User: Which surface does this nanobody cover on its target, a winged helix-turn-helix transcriptional regulator from Parabacteroides?

Target sequence: MNDSELRDKDVDAVRYLGKRYIKFPWAIINRMLDANQRERRLGFVHMVLFVSSNFMDGKSVVNGKVNVCDTGEFVSTYEDLAALLDLSTSTLRRCVQELREAGLVDIDRASDASRFHVNGYEAFMRGTETGTFPQNSPGKNHHSAEKLKEEELRRFGDQKPRTDLLD

Starting nanobody: EVQLVESGGGLVQPGGSLRLSCVGSGRLFSIAAAGWYRQAPGQEPEFLARIRRSGKTDYADSVKGRFTISRDLAKSTVYLQMDYLKPEDTAVYYCNALILGPFSHAWGQGTQVTVSS

Computed backbone of the complex, before any changes:
């Protein structure tokens, strides 16, 4: 499709939608629509953890302290996360524990907070983009390129650098 | 873009009152948890109050009963009513929003509150 075929309503809609997007698993979306309220809540918590995770290696700031995070991680207190989700901290902890027992997240300490690791985040993001790399995926592939570059350097040396998606 | 602008700070006598305002961009306060923090010189930031998307509120023990957080979503504004102010309440007060994408705190520029005779 070329731009000359766009309707005015489509142009206006795209301006509203903006440039930012995230690749996101249908499994979590479907869980948020489950008939069972407990399943919907687990899906909602999992969604928030997934979208809160760093797309690239980066940092989280909690209580004025900087925490280094790998891809698929972020740092927060349970109190902050519960406030955003509008859950009690006890309910949030139970949901996180259920997700952990299912192998979907891991948690460890980071200063006075918790480090959340969303299992499968990096593999999900890399799998569809690494298997097929569209030429017109501007800026959104920055993160996958950095991880692939690091693995290639570890295995083969400095031979296959590339860029990946960036929001 | 997320923007937060505080106003309402100033000089007040002990026992007095002030009302701080924070205007947020767009529908920010409909999707975020909004709050107030303060920082005195040489101290770490102190959490004061938070209002959730549902309207539920949380308060630090140090201000419970004296400070009240509220909001007007139609005006995209969050308020902090501060009563029975004490000299130890002197600080820069910051509006805060917990947001997604990624999960983070957004901060305003701060407004000075000074309590002295």
């Amino acid at each position: 499709m070329n731009d000359s075929e766009l309707r005015d309503k489509d142009v206006d809609a795209v301006r509203y939608l903006g440039k930012r997007y995230i690749k996101f698993p249908w499994a979590i979306i479907n869980r948020m629509l489950d008939a069972n309220q407990r399943e919907r809540r687990l899906g909602f918590v999992h969604m928030v953890l997934f979208v809160s995770s760093n797309f690239m290696d980066g940092k989280s700031v909690v209580n004025g302290k900087v925490n280094v995070c790998d891809t698929g991680e972020f740092v927060s207190t349970y109190e902050d996360l519960a406030a955003l989700l509008d859950l009690s901290t006890s309910t949030l902890r139970r949901c996180v524990q259920e997700l952990r027992e299912a192998g979907l997240v891991d948690i460890d300490r980071a200063s006075d907070a918790s480090r959340f690791h969303v299992n499968g985040y990096e593999a999900f993001m890399r799998g569809t983009e690494t298997g097929t790399f569209p030429q017109n995926s501007p800026g959104k592939n920055h993160h996958s390129a950095e991880k692939l570059k690091e693995e290639e350097l570890r295995r083969f040396g400095d031979q296959k650098p590339r860029t990946d998606l960036l929001d | 873009e997320v923007q937060l602008v505080e106003s309402g700070g100033g000089l007040v006598q002990p026992g007095g009152s002030l009302r701080l305002s924070c205007v947020g961009s767009g529908r920010l306060f409909s999707i975020a948890a909004a709050g107030w923090y303060r920082q005195a010189p040489g101290q770490e930031p102190e959490f004061l109050a938070r209002i959730r998307r549902s309207g539920k509120t949380d308060y630090a023990d140090s201000v419970k009963g004296r400070f009240t957080i509220s909001r007007d979503l139609a005006k995209s504004t969050v308020y902090l009513q501060m009563d029975y102010l004490k000299p130890e309440d002197t600080a820069v007060y910051y509006c805060n929003a917990l947001i997604l994408g990624p999960f983070s705190h957004a901060w305003g520029q701060g407004t000075q509150v000074t309590v002295s005779s």

Advisor: It covers a mostly hydrophobic patch including target V48, V51, F74 and L84, bordered by the acidic D80 and D86. Numbering is sequential along each chain, without an antibody scheme. All structures and binding effects here are computed predictions, not experimental findings. Each design is compared with the template, the best sequence so far, and every replacement is in the nanobody.

User: S54 in CDR2 hydrogen-bonds to target D86. What does S54F do?

Advisor: It is predicted to weaken binding. The pose shifts, and the ring rests against D86 without the hydrogen bond. A carboxylate probably prefers a hydroxyl as its neighbor. The starting sequence remains the template.

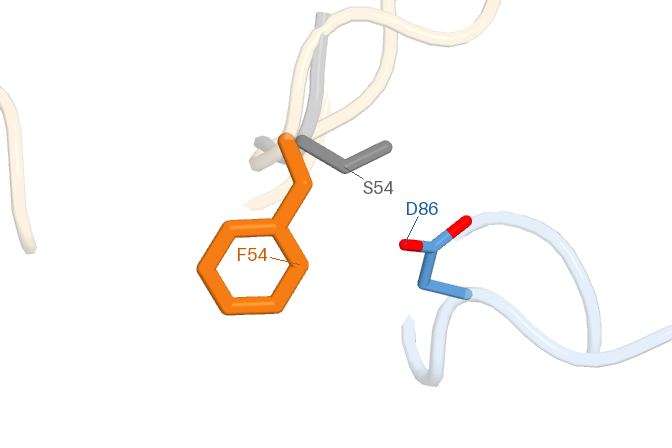
S54F beside target D86, with the old side chain gray, the new one orange and target residues blue. Dashes in these pictures mark polar contacts in a single prediction; some don't hold up in repeat predictions, and the text doesn't count them.

User: In CDR3, L98 lies against target D80, while P102 grazes target V51, S52 and N54. What about L98V+P102K?

Advisor: The pair is predicted to weaken binding greatly, leaving no reliable pose to inspect. Valine has less reach, and losing proline may loosen the loop, but the two effects cannot be separated.

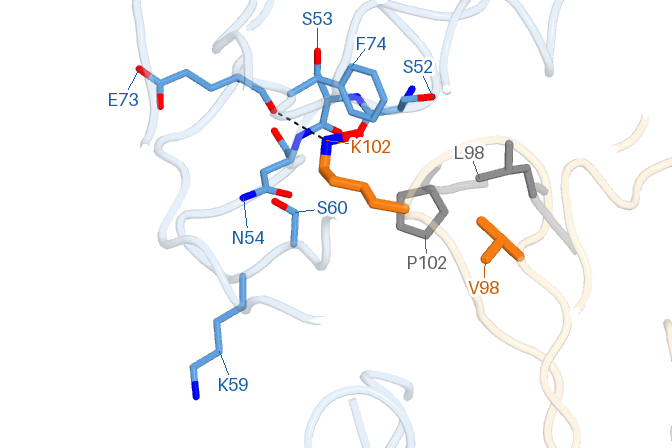
L98V+P102K with nearby target residues, including S52, N54 and F74.

User: R52 in CDR2 touches target A83 and D86, forms a salt bridge with D86 and hydrogen-bonds to the target's L87 backbone. How does R52L fare?

Advisor: Predicted binding weakens sharply, and the nanobody cannot be placed with confidence. Leucine supplies neither positive charge nor hydrogen-bond donors, which likely explains the loss.

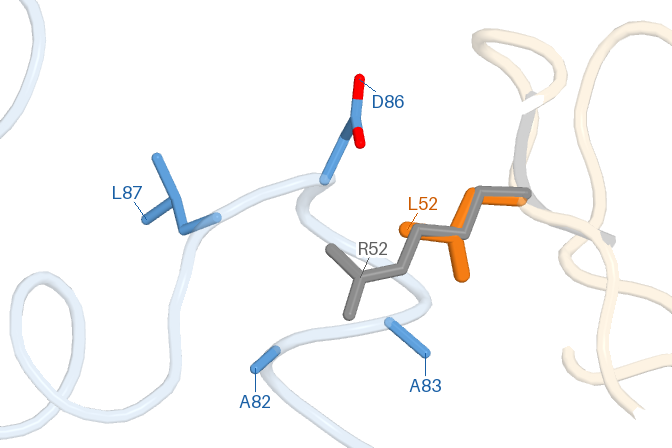
R52L laid onto the template's pose, near target A83, D86 and L87.

User: A106 in CDR3 has no consistent contact with the target. What happens with A106Q?

Advisor: This is predicted to strengthen binding, and it becomes the template. The pose shifts, but glutamine makes no lasting contact either, so the contacts do not explain the gain.

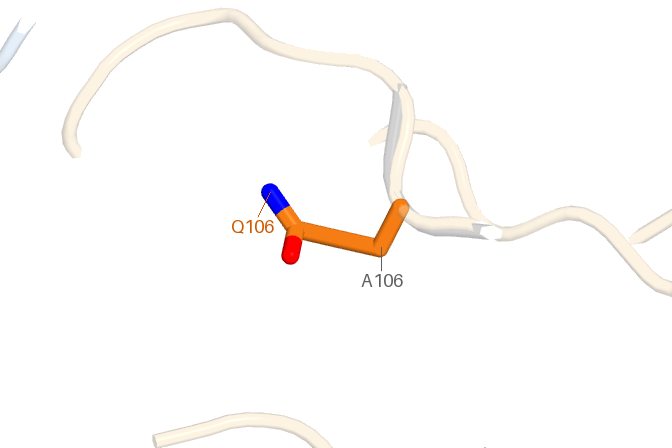
A106Q, with no target residue close enough to be drawn.

User: In CDR3, L100 sits against target M47, V48, V51 and L84, and F103 against target S52, F74, S76, D80, L81 and L84. What about L100I+F103E?

Advisor: Together they are predicted to strengthen binding, and both enter the template. I100 keeps V48, V51 and L84, while E103 only brushes target R162. In the shifted pose, nanobody S104 meets target F74, and the backbone hydrogen bond of nanobody G101 moves from target R20 to S52. The loop may settle better this way, though this design alone cannot credit either replacement.

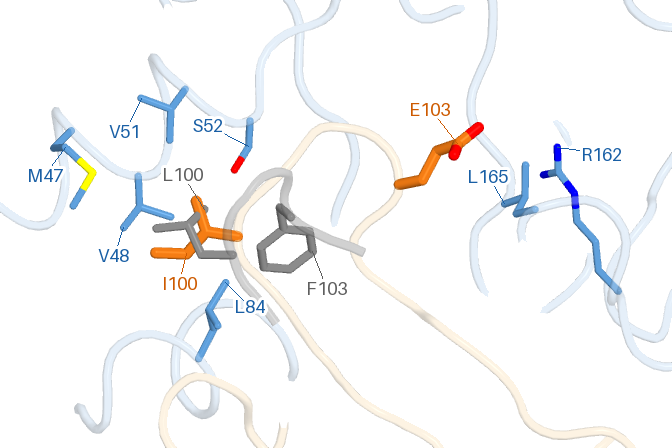
L100I+F103E with target residues including V48, V51, L84 and R162.

User: Nanobody R52 still contacts target A83, D86 and the L87 backbone. What does R52E do?

Advisor: A large weakening of binding is predicted. Glutamate still touches A83, but the salt bridge and backbone bond are gone, and its negative charge sits near D86. Repulsion probably compounds the loss of arginine's interactions.

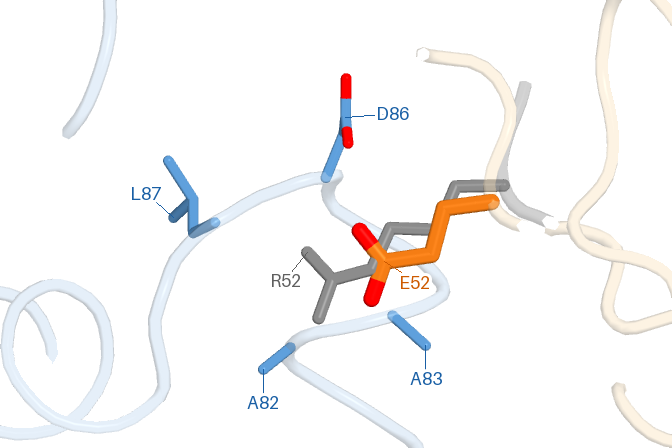
R52E near target A83, D86 and L87.

User: Nanobody G101 bonds through its backbone to target S52, and E103 brushes target R162. How about G101Y+E103V?

Advisor: That design is predicted to weaken binding substantially. Tyrosine grazes target V51 and P138, and valine meets target L81 and L84. The pose shifts, bringing nanobody H105 against target D80, but nanobody R50 loses its salt bridge to D80 and S104 leaves target F74. The new hydrophobic contacts apparently cannot make up for the disturbance.

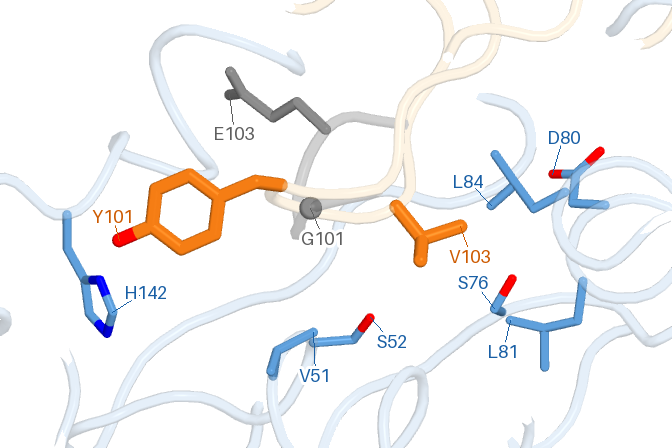
G101Y+E103V with target residues including V51, S52, L81 and L84.

User: R50 in CDR2 pairs with target D80 and touches A83, while nanobody I100 lies on target V48, V51 and L84. What about R50Q+I100T?

Advisor: Binding is predicted to become much weaker, with no trustworthy pose. Glutamine removes the charge facing D80, and threonine brings a hydroxyl to a hydrophobic patch. Either could be responsible.

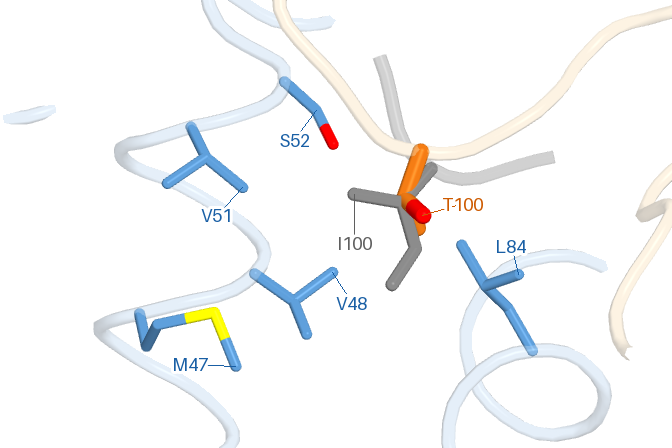
I100T from this design, near target V48, V51 and L84.

User: In CDR3, G101 has its backbone bond to target S52, and H105 hydrogen-bonds to target D80. What comes of G101N+H105Y?

Advisor: The prediction is a marked weakening of binding. Asparagine bonds to the target's V51 backbone, and tyrosine both touches and hydrogen-bonds to D80, yet the pose shifts and nanobody S104 loses target F74. Glycine may allow a loop shape that larger residues disturb, although the tyrosine could also contribute.

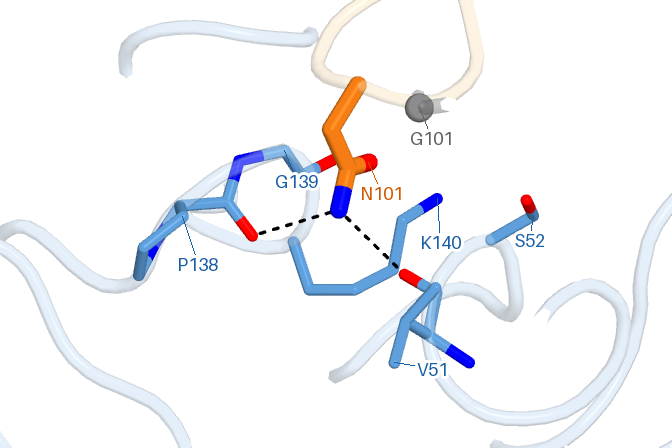
G101N from this design, near target V51, S52 and P138.

User: Nanobody E103 only skims target R162. What does E103F, restoring the original residue, do?

Advisor: It is predicted to weaken binding considerably. The ring returns to target S52, F74, S76 and L84, but the pose shifts, and nanobody G101 and S104 lose their contacts with target S52 and F74. With I100 present, glutamate is therefore favored, perhaps because it leaves this surface free for its loop neighbors.

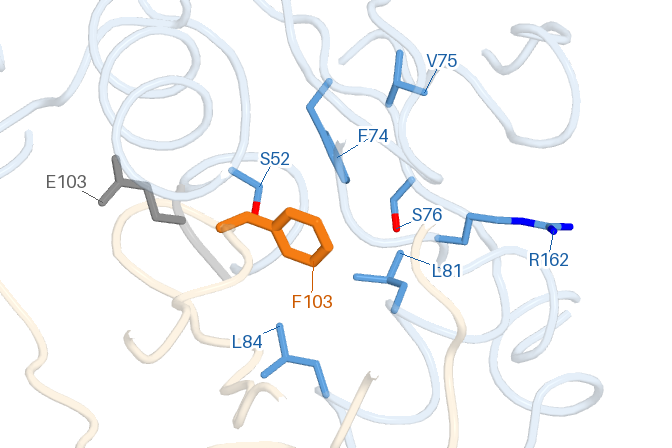
E103F with target residues including S52, F74, S76 and L84.

User: Nanobody R52 engages target A83, D86 and L87, and H105 bonds to target D80. How does R52F+H105R fare?

Advisor: Predicted binding weakens steeply. R105 gains a salt bridge with D80, but F52 retains only A83, and nanobody I100 loses target V51 as the pose shifts. The new salt bridge seems not to compensate for the lost one, though R105 is never tested alone.

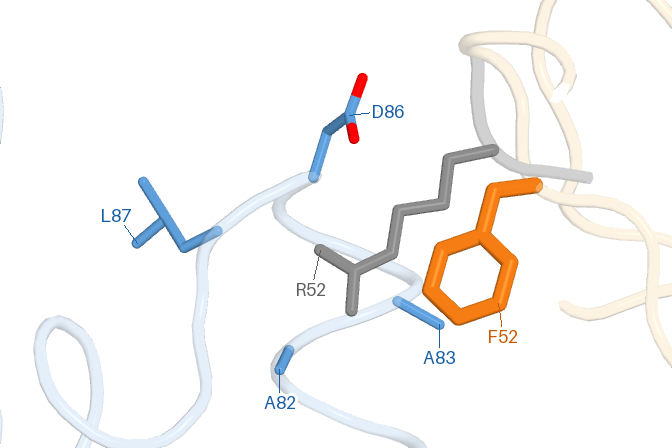
R52F from this design, near target A83, D86 and L87.

User: R53 in CDR2 hydrogen-bonds to the target's L84 backbone, and the G101 backbone to target S52. What about R53V+G101Y?

Advisor: These are predicted to weaken binding by a wide margin. Valine makes no stable contact, while tyrosine leans on target R20 and hydrogen-bonds to it. The pose shifts, and nanobody R52 fits less closely against target D86. Losing glycine may again matter, but its share is uncertain.

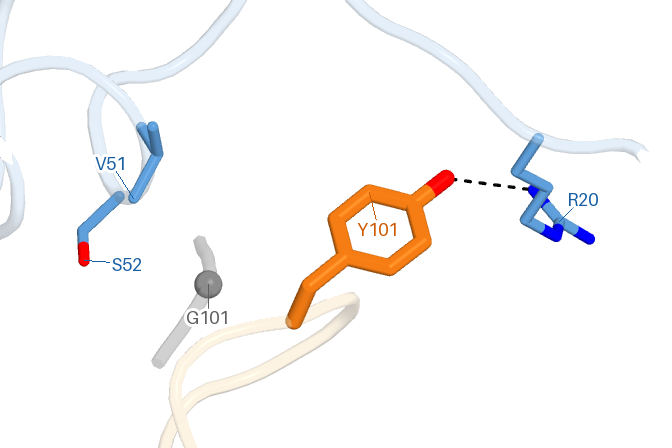
G101Y from this design, near target R20, V51 and S52.

User: Neither F29 nor S30 in CDR1 keeps contact with the target. What does F29D+S30I do?

Advisor: It is predicted to strengthen binding, so both join the template. D29 grazes target Y16, and I30 has no regular partner. In the shifted pose, nanobody A32 meets target L84, while R53 loses its bond to that residue's backbone and I100 leaves target V51 and L84. The contacts offer no clear explanation, and neither replacement can be credited alone.

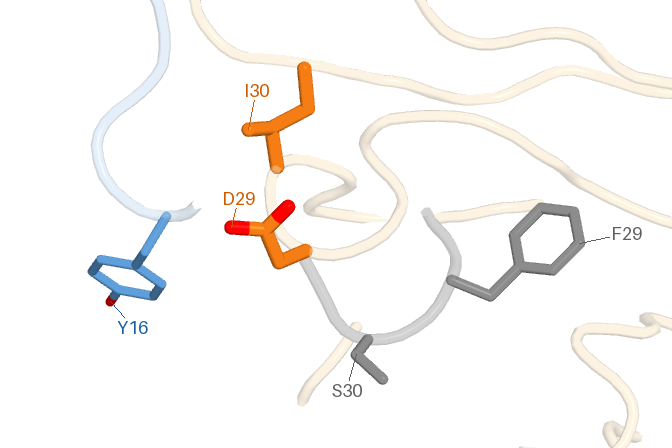
F29D+S30I near target Y16.

User: I99 in CDR3 lightly touches target L84. And I99V?

Advisor: Predicted binding is essentially unchanged, so the template keeps isoleucine. Valine touches L84 just as lightly, and nanobody L98 gains contact with target A83. The missing methyl group probably contributes little.

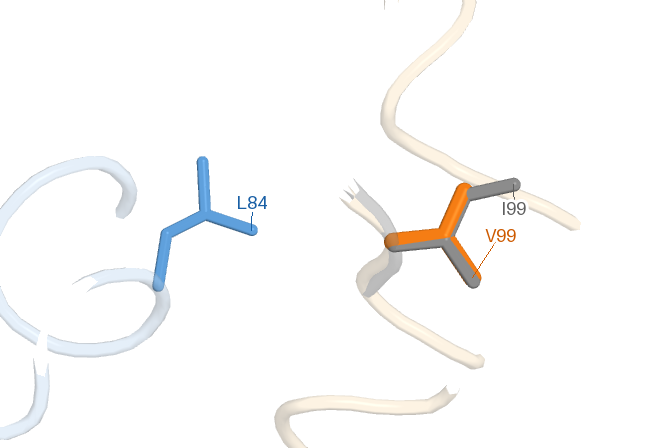
I99V beside target L84.

User: Nanobody R52 retains its contacts with target A83, D86 and L87, and H105 its bond to target D80. What about R52W+H105Y?

Advisor: The pair is predicted to weaken binding severely. Tryptophan lies against target E79 and A83, while tyrosine touches target V62 and D80 and hydrogen-bonds to S76 and D80. The shifted pose adds other contacts, including a salt bridge from nanobody R50 to target E79. However, nanobody positions 52 and 54 both lose their bonds to target D86, which plausibly outweighs those additions.

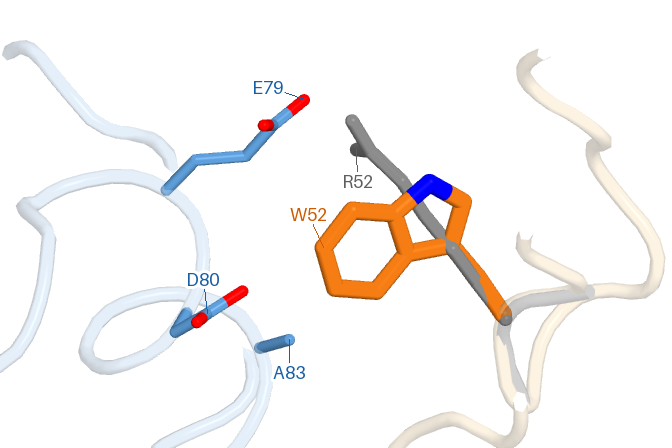
R52W from this design, near target E79, D80 and A83.

User: In CDR3, P102 now rests on target S52, and S104 on target F74. What happens with P102E+S104W?

Advisor: Binding is predicted to weaken drastically, and no dependable pose emerges. Proline may brace the loop, and tryptophan may be too bulky for serine's place, but these remain inferences about a joint change.

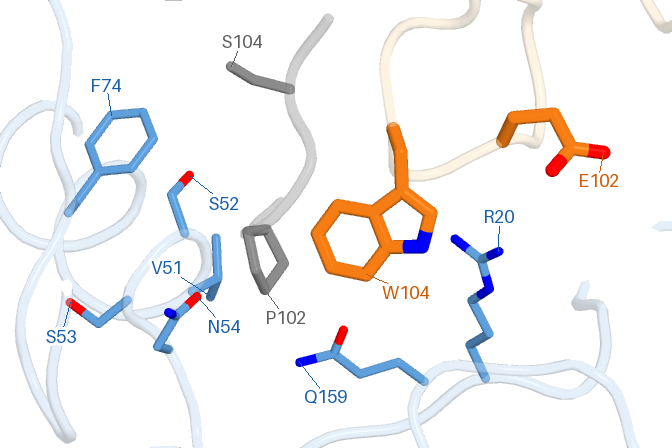
P102E+S104W laid onto the template's pose, with target residues including S52 and F74.

User: How about R52Y alone, at the nanobody arginine that contacts target A83, D86 and L87?

Advisor: It is predicted to weaken binding greatly. Tyrosine keeps only A83, the pose shifts, and nanobody S54 loses its bond to D86. Like the other replacements here, it lacks arginine's positively charged tip, the likely common cause.

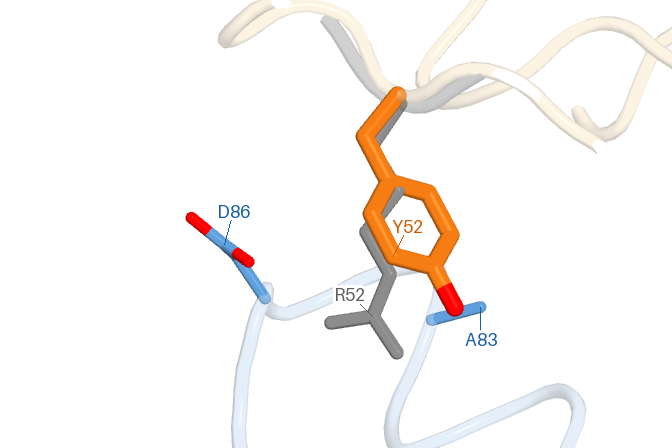
R52Y near target A83 and D86.

User: Nanobody S104 touches target F74, and H105 hydrogen-bonds to target D80. What does S104G+H105Q do?

Advisor: This is predicted to weaken binding. The pose shifts, and glutamine preserves a bond to D80, but glycine loses F74. That lost contact or added flexibility may be the cause, though glutamine is not ruled out.

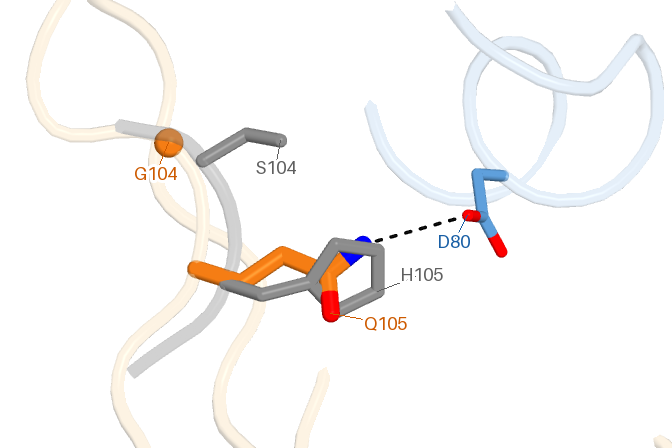
S104G+H105Q near target D80.

User: Which design comes out best overall?

Advisor: The template carrying F29D+S30I+L100I+F103E+A106Q. It is predicted to bind far more strongly than the start, with a confidently modelled interface.

Final sequence: EVQLVESGGGLVQPGGSLRLSCVGSGRLDIIAAAGWYRQAPGQEPEFLARIRRSGKTDYADSVKGRFTISRDLAKSTVYLQMDYLKPEDTAVYYCNALIIGPESHQWGQGTQVTVSS

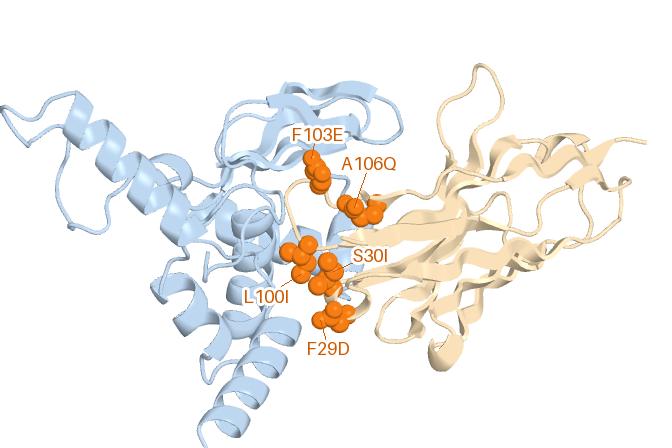
The final complex, with the target pale blue, the nanobody pale orange and side chains that differ from the start as orange spheres.

User: What does this target want from a binder?

Advisor: The predictions favor positive charges and hydrogen-bond donors facing its acidic residues. The clearest case is nanobody R52, which pairs with target D86 and bonds to the L87 backbone, supported by the S54 hydroxyl. Nanobody R50 and H105 serve target D80, although neither is tested alone.

On the neighboring surface, the favored design places hydrophobic L98 and I100 against target L84 and V48, G101 and P102 at target S52, and the small S104 against target F74. At the edges, nanobody A32 touches target L84 and R27 bonds to the target's Y16 backbone, while framework E44 pairs with target K65 and P45 rests on target N63 and G64.

The predictions argue against aliphatic, aromatic or acidic residues at nanobody position 52, and against phenylalanine at 54 or, alongside I100, at 103. Replacing G101 or P102 also looks risky, on evidence from paired changes only. Extra contact at one position is not favored when it displaces the contacts around it.